Designing a minibinder against a Bacillus SprT family zinc-dependent metalloprotease

Target, the Bacillus SprT family metalloprotease: MKFSVEELSAIAKDFLQEEYGLPLTINIEISSKMTSTFGVFYVKSVKERVPKVIRLSKNLIIHQEKDIIIDVLKHELVHYACFIQGKPFRDKDTYFKQELARVGSSRTRTYEFKGKVYCYECKKCGETIHARMKGYEKKYVHRNCRGKFKFIGEGIGA

Starting binder: VIVLLLENEDPKNYFELKFPDDVDLEEAESSALDKLRERGLDPSKFEVLIMSSGDDDADEEAFEDYLEDKLEEQ

All structures and outcomes here come from structure prediction, and no binding was measured.

Variant 1 makes three swaps in the binder: L49Y, D65S and K70A. Leu49 rests against target Lys52, Asp65 lies against target Lys33 and Met34, and Lys70 forms a salt bridge with target Glu29. The modelled interface deteriorates, so the starting design stays. Ser65 gains a hydrogen bond to target Arg55 but leaves Met34, and Ala70 holds no steady contact. These losses may outweigh the new bond.

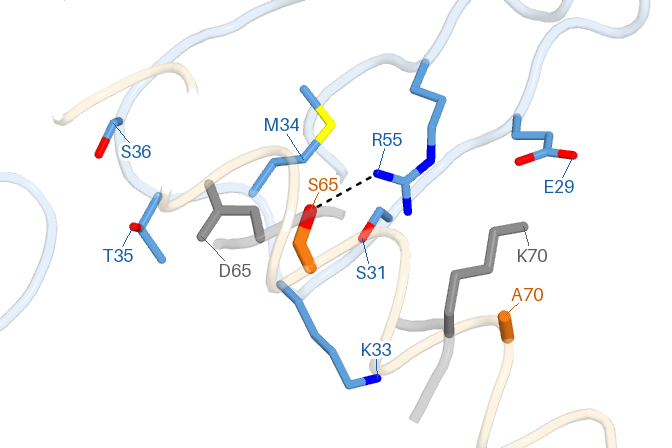
D65S and K70A near target Glu29, Lys33, Met34 and Arg55, with old side chains gray, new ones orange and target residues blue. Dashes in these pictures mark polar contacts in a single prediction; a bond that most other predictions lack is treated as absent in the text.

Variant 2 combines V48I, S52P, D65E and Y66L. Val48 grazes target residues 43 to 45, Ser52 hydrogen-bonds to target Arg90, Asp65 meets target Lys33 and Met34, and Tyr66 packs against target Tyr42 and Arg55. The modelled interface improves, and all four swaps are kept. Pro52 nestles against target Phe41, His79, Phe89 and Arg90, with a backbone hydrogen bond to Asp91. The longer Glu65 reaches target Thr35 and Ser36, while Leu66 keeps the tyrosine's partners. Proline's nonpolar ring plausibly suits its aromatic surroundings, but no single swap can take the credit.

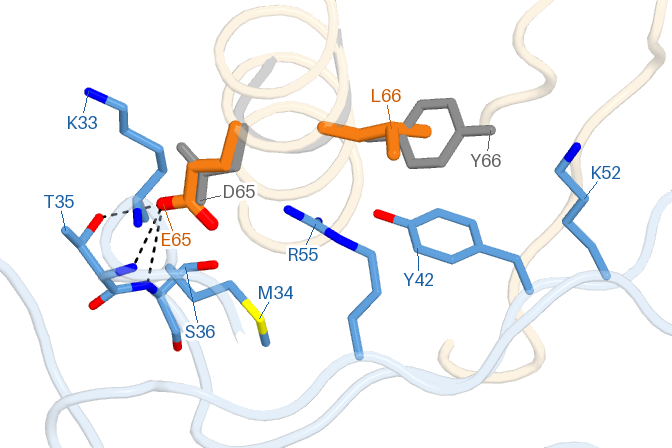
D65E and Y66L beside target Lys33, Thr35, Tyr42 and Arg55.

Variant 3 introduces E29Y, I50F, E65Y and D69Q. Glu29 hydrogen-bonds to target residues 45 to 47, Ile50 pairs its backbone with target Val43, Glu65 bonds to target Thr35, and Asp69 engages target Ser31, Lys33 and Arg55. The modelled interface deteriorates sharply, and the swaps are dropped. No reliable pose emerges. Removing three carboxylates from a surface rich in basic residues is a possible cause.

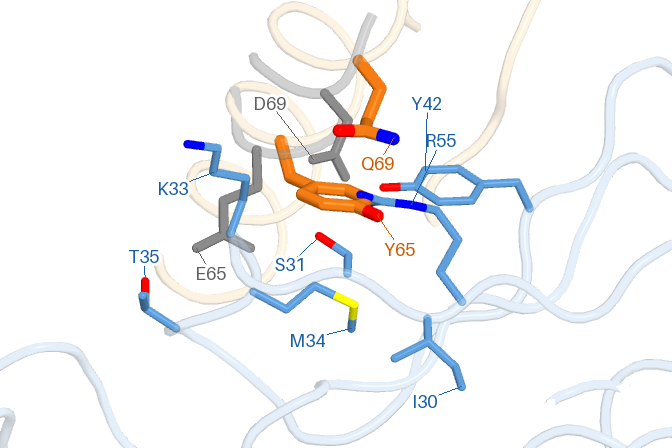
E65Y and D69Q laid onto the earlier pose, near target Ser31, Lys33, Thr35 and Arg55.

Variant 4 changes the binder's second helix with E61N, F63Y and E65P. Glu61 touches target Ser36, Phe63 packs against target Tyr42, and Glu65 contacts target residues 33 to 36. A large deterioration of the modelled interface rules it out. The binder adopts a different pose, with Tyr63 near target Phe38, Asn59 and Phe113. Proline lacks the backbone NH that a helix needs, so Pro65 may disturb this one.

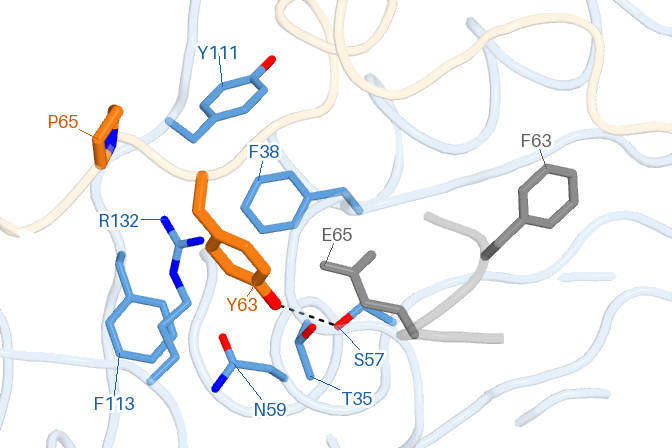
F63Y and E65P near target Phe38, Asn59 and Phe113, with the old binder laid onto the new pose.

Variant 5 carries E47R, I48L, I50V and A58K. Glu47 forms a salt bridge with target Lys52, Ile50 pairs with target Val43, and Ile48 and Ala58 only brush the target. The modelled interface deteriorates badly, and nothing is kept. The binder finds no dependable placement, perhaps because Arg47 brings a positive charge to a position facing lysine.

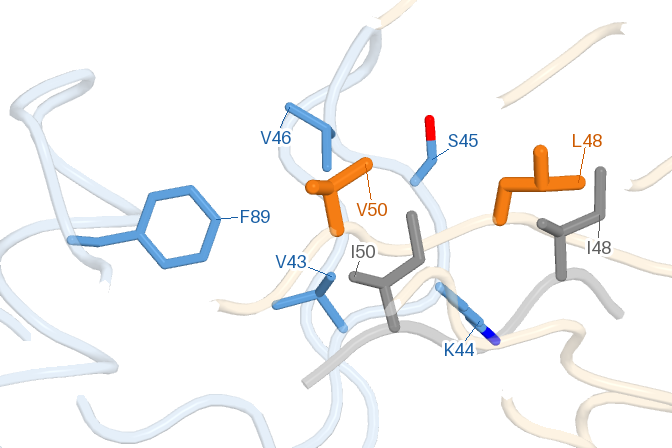
I50V and I48L laid onto the earlier pose, beside target Val43, Lys44 and Val46.

Variant 6 is the single swap G54D, at a loop glycine that makes only glancing contact with target Arg90. Here the modelled interface improves, and Asp54 is carried forward. It packs against target Lys92, although it also lies near the like charge of target Asp91, and binder Asp21 loses two salt bridges. A side chain that reaches Lys92 may compensate, but the contacts do not fully explain the gain.

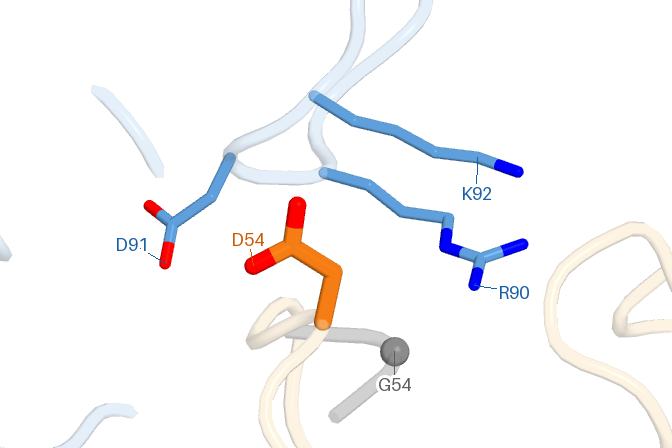
G54D beside target Arg90, Asp91 and Lys92.

Variant 7 brings together I48V, M51L and A58E. Ile48 skims target Val43 and Lys44, Met51 packs against target Val40 and Tyr42, and Ala58 lies at the fringe of target Ser36, Thr37 and Met133. The modelled interface improves, making this the best design so far. The restored Val48 forms a backbone hydrogen bond with target Lys44, Leu51 keeps methionine's partners, and Glu58 rests on target Thr37. Binder Glu9 and Ser30 also gain bonds to target Lys52 and Lys47, respectively. More extensive strand pairing may be part of the benefit.

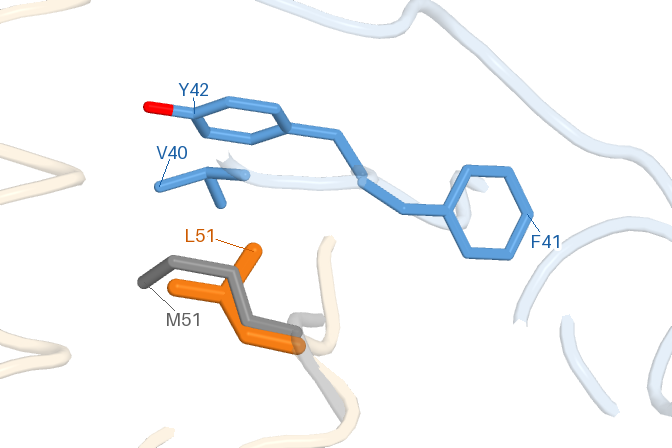
M51L beside target Val40, Phe41 and Tyr42.

Variant 8 tests V23A, E29M, L51V and D69E. Val23 grazes target Arg90, Glu29 bonds to target residues 45 to 47, Leu51 covers target Val40 and Tyr42, and Asp69 links target Ser31 and Arg55. The modelled interface deteriorates severely, and the variant is discarded. The pose shifts, leaving Met29 just brushing target Lys44 and Glu69 without a steady partner. Methionine cannot reproduce glutamate's hydrogen bonds, which may loosen the binder's first helix from the target.

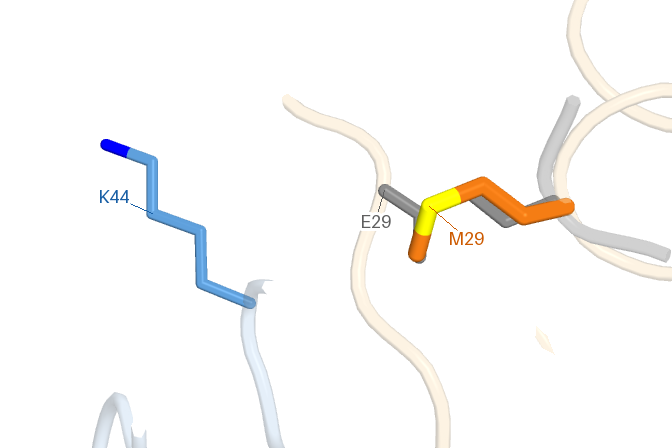
E29M near target Lys44, with the old binder laid onto the new pose.

Variant 9 makes only K70D, replacing a lysine that now sits near the like charge of target Lys52. The modelled interface deteriorates greatly, so Lys70 stays. No trustworthy pose is found. Charge alone would favor aspartate, and the contacts do not explain the result.

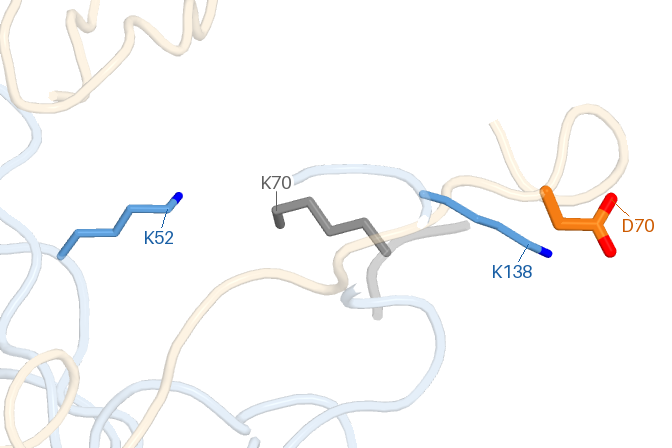
K70D laid onto the earlier pose, near target Lys52 and Lys138.

Variant 10 shortens one side chain with E65D. Glu65 lies against target Lys33 and Met34 and hydrogen-bonds to Thr35. The modelled interface is essentially unchanged, and Glu65 is retained. Asp65 keeps the packing without the hydrogen bonds, suggesting that those bonds add little.

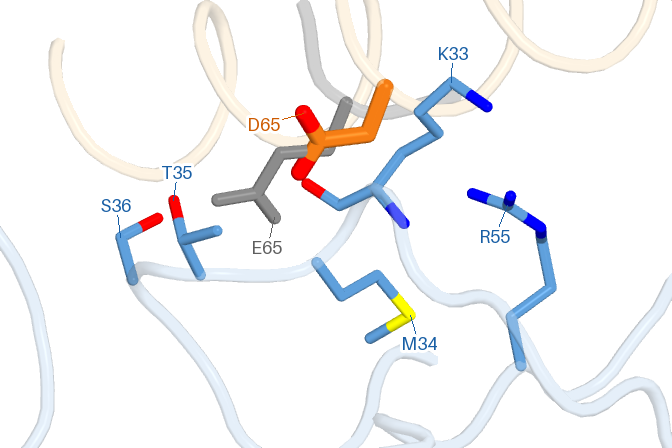
E65D beside target Lys33, Met34 and Thr35.

Variant 11 combines E9D, P52S, D54G and E64K. Glu9 and Glu64 form salt bridges with target Lys52 and Lys139, respectively, Pro52 sits among target Phe41, His79 and Phe89, and Asp54 meets target Lys92. The modelled interface holds about level, and the swaps are not adopted. Asp9 keeps its bridge, Ser52 hydrogen-bonds to the backbone of target Phe41, Gly54 leaves Lys92, and Lys64 rests on target Tyr140. New salt bridges from binder Glu26 and Glu60 to target Arg49 and Arg143 may offset the losses.

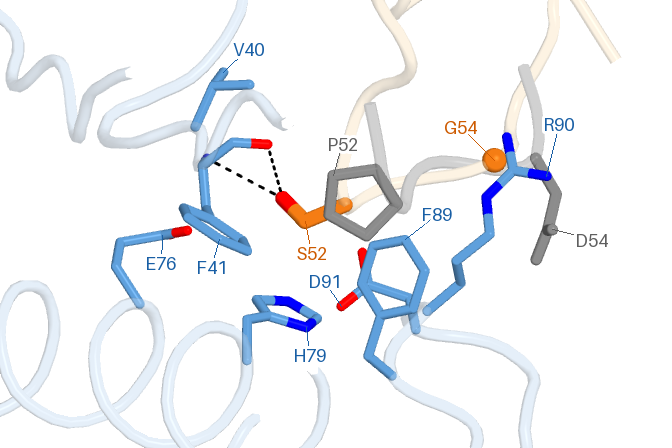
P52S and D54G near target Phe41, His79, Phe89 and Asp91.

Variant 12 contains I50F, P52N, E65D and D69E. Ile50 pairs with target Val43 and packs against Val46, Pro52 occupies the site by target Phe41, Glu65 contacts target residues 33 to 35, and Asp69 bridges to target Arg55. The modelled interface deteriorates steeply, and the variant is set aside. Most contacts survive and Asn52 adds hydrogen bonds, but binder Val48 loses its backbone bond to target Lys44. The bulky Phe50 may strain the strand pairing, though the contacts hardly explain so large a decline.

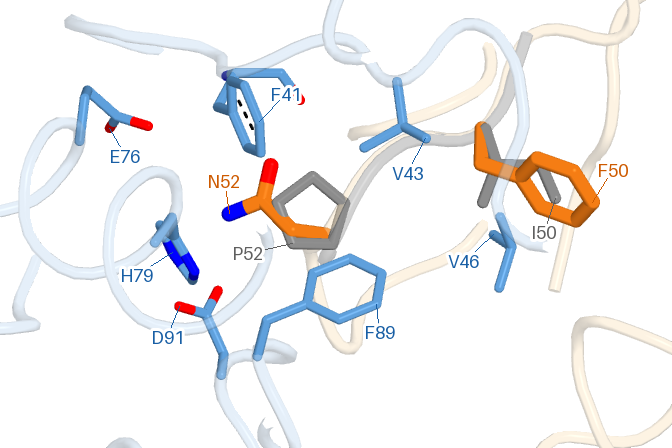
P52N and I50F near target Phe41, Val43, Val46 and His79.

Variant 13 makes I50L, L66Y and D69E. Ile50 touches target Val43 and Val46, Leu66 packs against target Tyr42 and Arg55, and Asp69 engages target Ser31, Lys33 and Arg55. The modelled interface deteriorates, so these swaps are left behind. Tyr66 and Glu69 keep the same partners, but Leu50 packs against Val43 instead of Val46, and binder Glu9 and Ser30 lose their bonds to target lysines. Small changes in shape seem to spread across the interface.

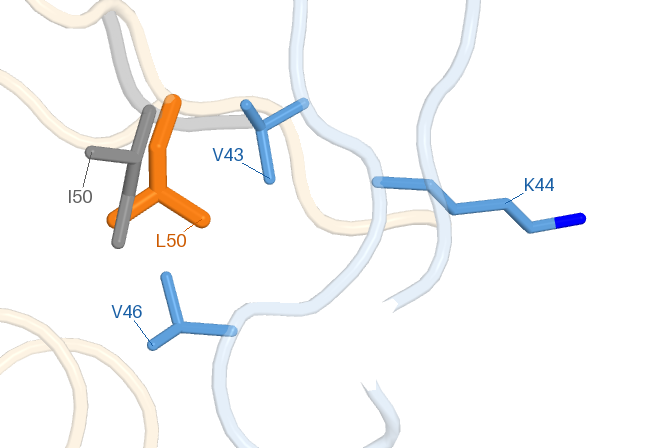
I50L beside target Val43, Lys44 and Val46.

Variant 14 introduces E47D, L49Q, I50N and E72L. Glu47 and Leu49 both contact target Lys44 and Lys52, Ile50 lies against target Val46, and Glu72 bridges to target Lys33. The modelled interface deteriorates drastically, and none is retained. The model cannot place the binder with confidence. Replacing two hydrophobic strand residues with polar ones probably undermines packing.

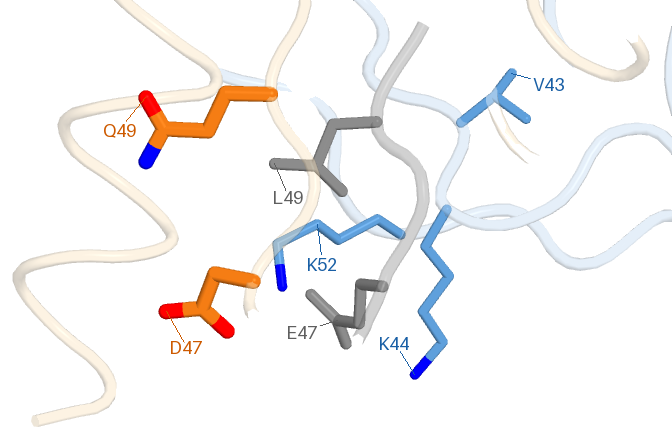
L49Q and E47D laid onto the earlier pose, near target Val43, Lys44 and Lys52.

Variant 15 tries V23I, I50L and E65D. Val23 is in light contact with target Arg90, Ile50 packs against target Val46, and Glu65 bonds to target Thr35. The modelled interface deteriorates, leaving the best design so far in place. Ile23 gains a backbone bond to target Arg90, and Asp65 takes over target Ser31 from binder Asp69. Leu50 loses its packing, and binder Val48 its backbone bond. Since E65D alone is neutral, Leu50 is a reasonable suspect.

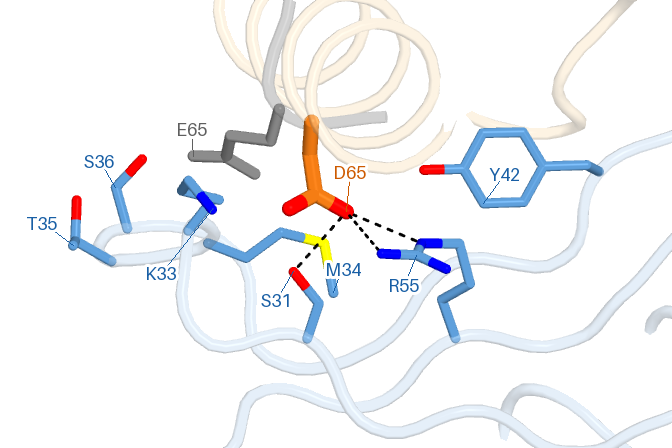
E65D near target Ser31, Lys33, Met34 and Arg55.

Variant 16 carries V1F, E29K and L66I. Val1 brushes target Arg90, Glu29 bonds to target residues 45 to 47, and Leu66 lies on target Tyr42 and Arg55. Deterioration of the modelled interface is severe, and the swaps are rejected. No convincing pose forms. Lys29 cannot accept glutamate's hydrogen bonds and may repel target Lys47.

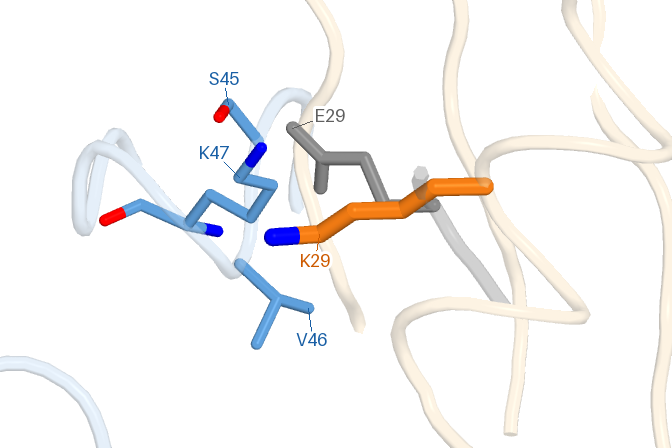
E29K laid onto the earlier pose, beside target Ser45, Val46 and Lys47.

Variant 17 combines E29I, I50R, L51K and D54L. Glu29 bonds to target Ser45, Ile50 and Leu51 cover target Val46, Val40 and Tyr42, and Asp54 meets target Lys92. The modelled interface deteriorates heavily, and nothing carries forward. The binder's placement becomes uncertain, plausibly because two acids disappear while two positive charges land on hydrophobic contacts.

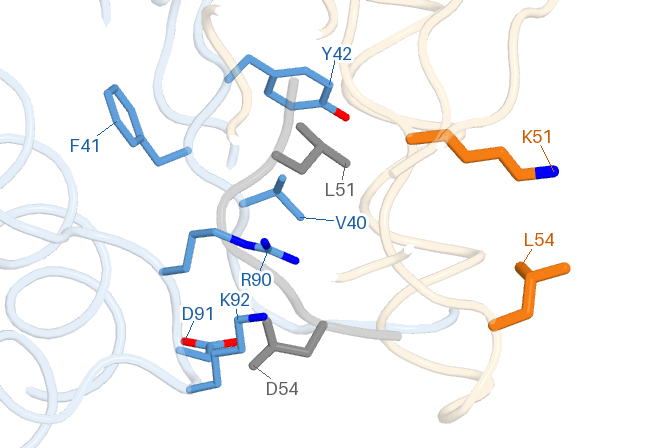
D54L and L51K laid onto the earlier pose, near target Val40, Tyr42 and Lys92.

Variant 18 makes I50L, D54Y, L66Y and E72A. Ile50 touches target Val46, Asp54 target Lys92, Leu66 target Tyr42 and Arg55, and Glu72 target Lys33. The modelled interface deteriorates by a wide margin, and the variant is dropped. Leu50 and Tyr66 keep their partners, and Tyr54 reaches target Arg90, Lys92 and Asp93. However, Ala72 gives up the salt bridge, and binder Asp21 loses its backbone bonds to target Arg90 and Lys92, perhaps displaced by Tyr54.

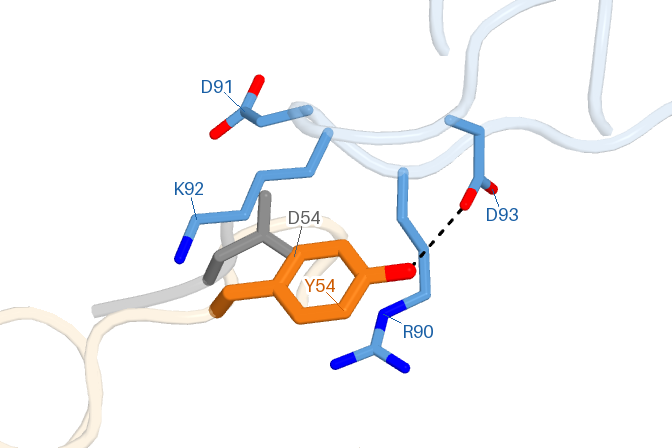
D54Y beside target Arg90, Asp91, Lys92 and Asp93.

The best design overall is variant 7, whose modelled interface is confident and greatly improved over the start. Its net swaps are M51L, S52P, G54D, A58E, D65E and Y66L.

Final binder: VIVLLLENEDPKNYFELKFPDDVDLEEAESSALDKLRERGLDPSKFEVLILPSDDDDEDEEAFEELLEDKLEEQ

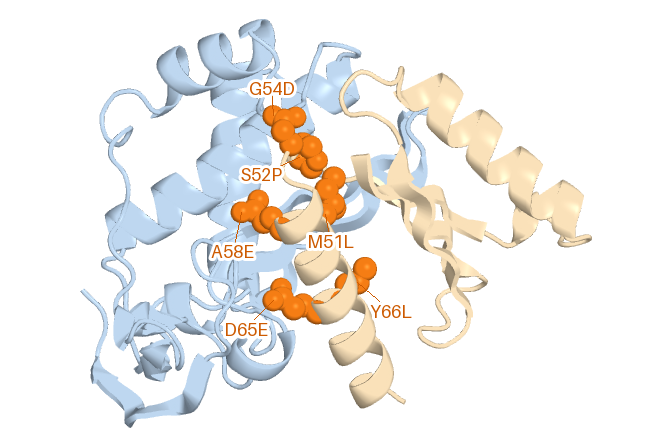
The final complex, with the target pale blue, the binder pale orange and side chains that differ from the start as orange spheres.

The predictions favor a binder that pairs a strand with target Val43 and Lys44, using Val48 and Ile50. Around this strand they favor moderately sized hydrophobic side chains: Leu51 and Leu66 against target Tyr42, and Pro52 beside target Phe41, His79 and Phe89, where serine also appears tolerable.

They also favor acidic side chains facing the target's basic and polar groups: Glu29 at target residues 45 to 47, Glu47 at target Lys44 and Lys52, Asp54 at target Lys92, and Asp69 and Glu72 around target Lys33 and Arg55. Either glutamate or aspartate serves at binder position 65.

Every variant that replaces binder Glu29, Ile50 or Asp69 fares worse in the model, although each includes other swaps. The predictions likewise discourage proline within the second helix and positive charge on the pairing strand. Adding acid is not a universal remedy, since aspartate in place of binder Lys70 is enough to lose the predicted pose.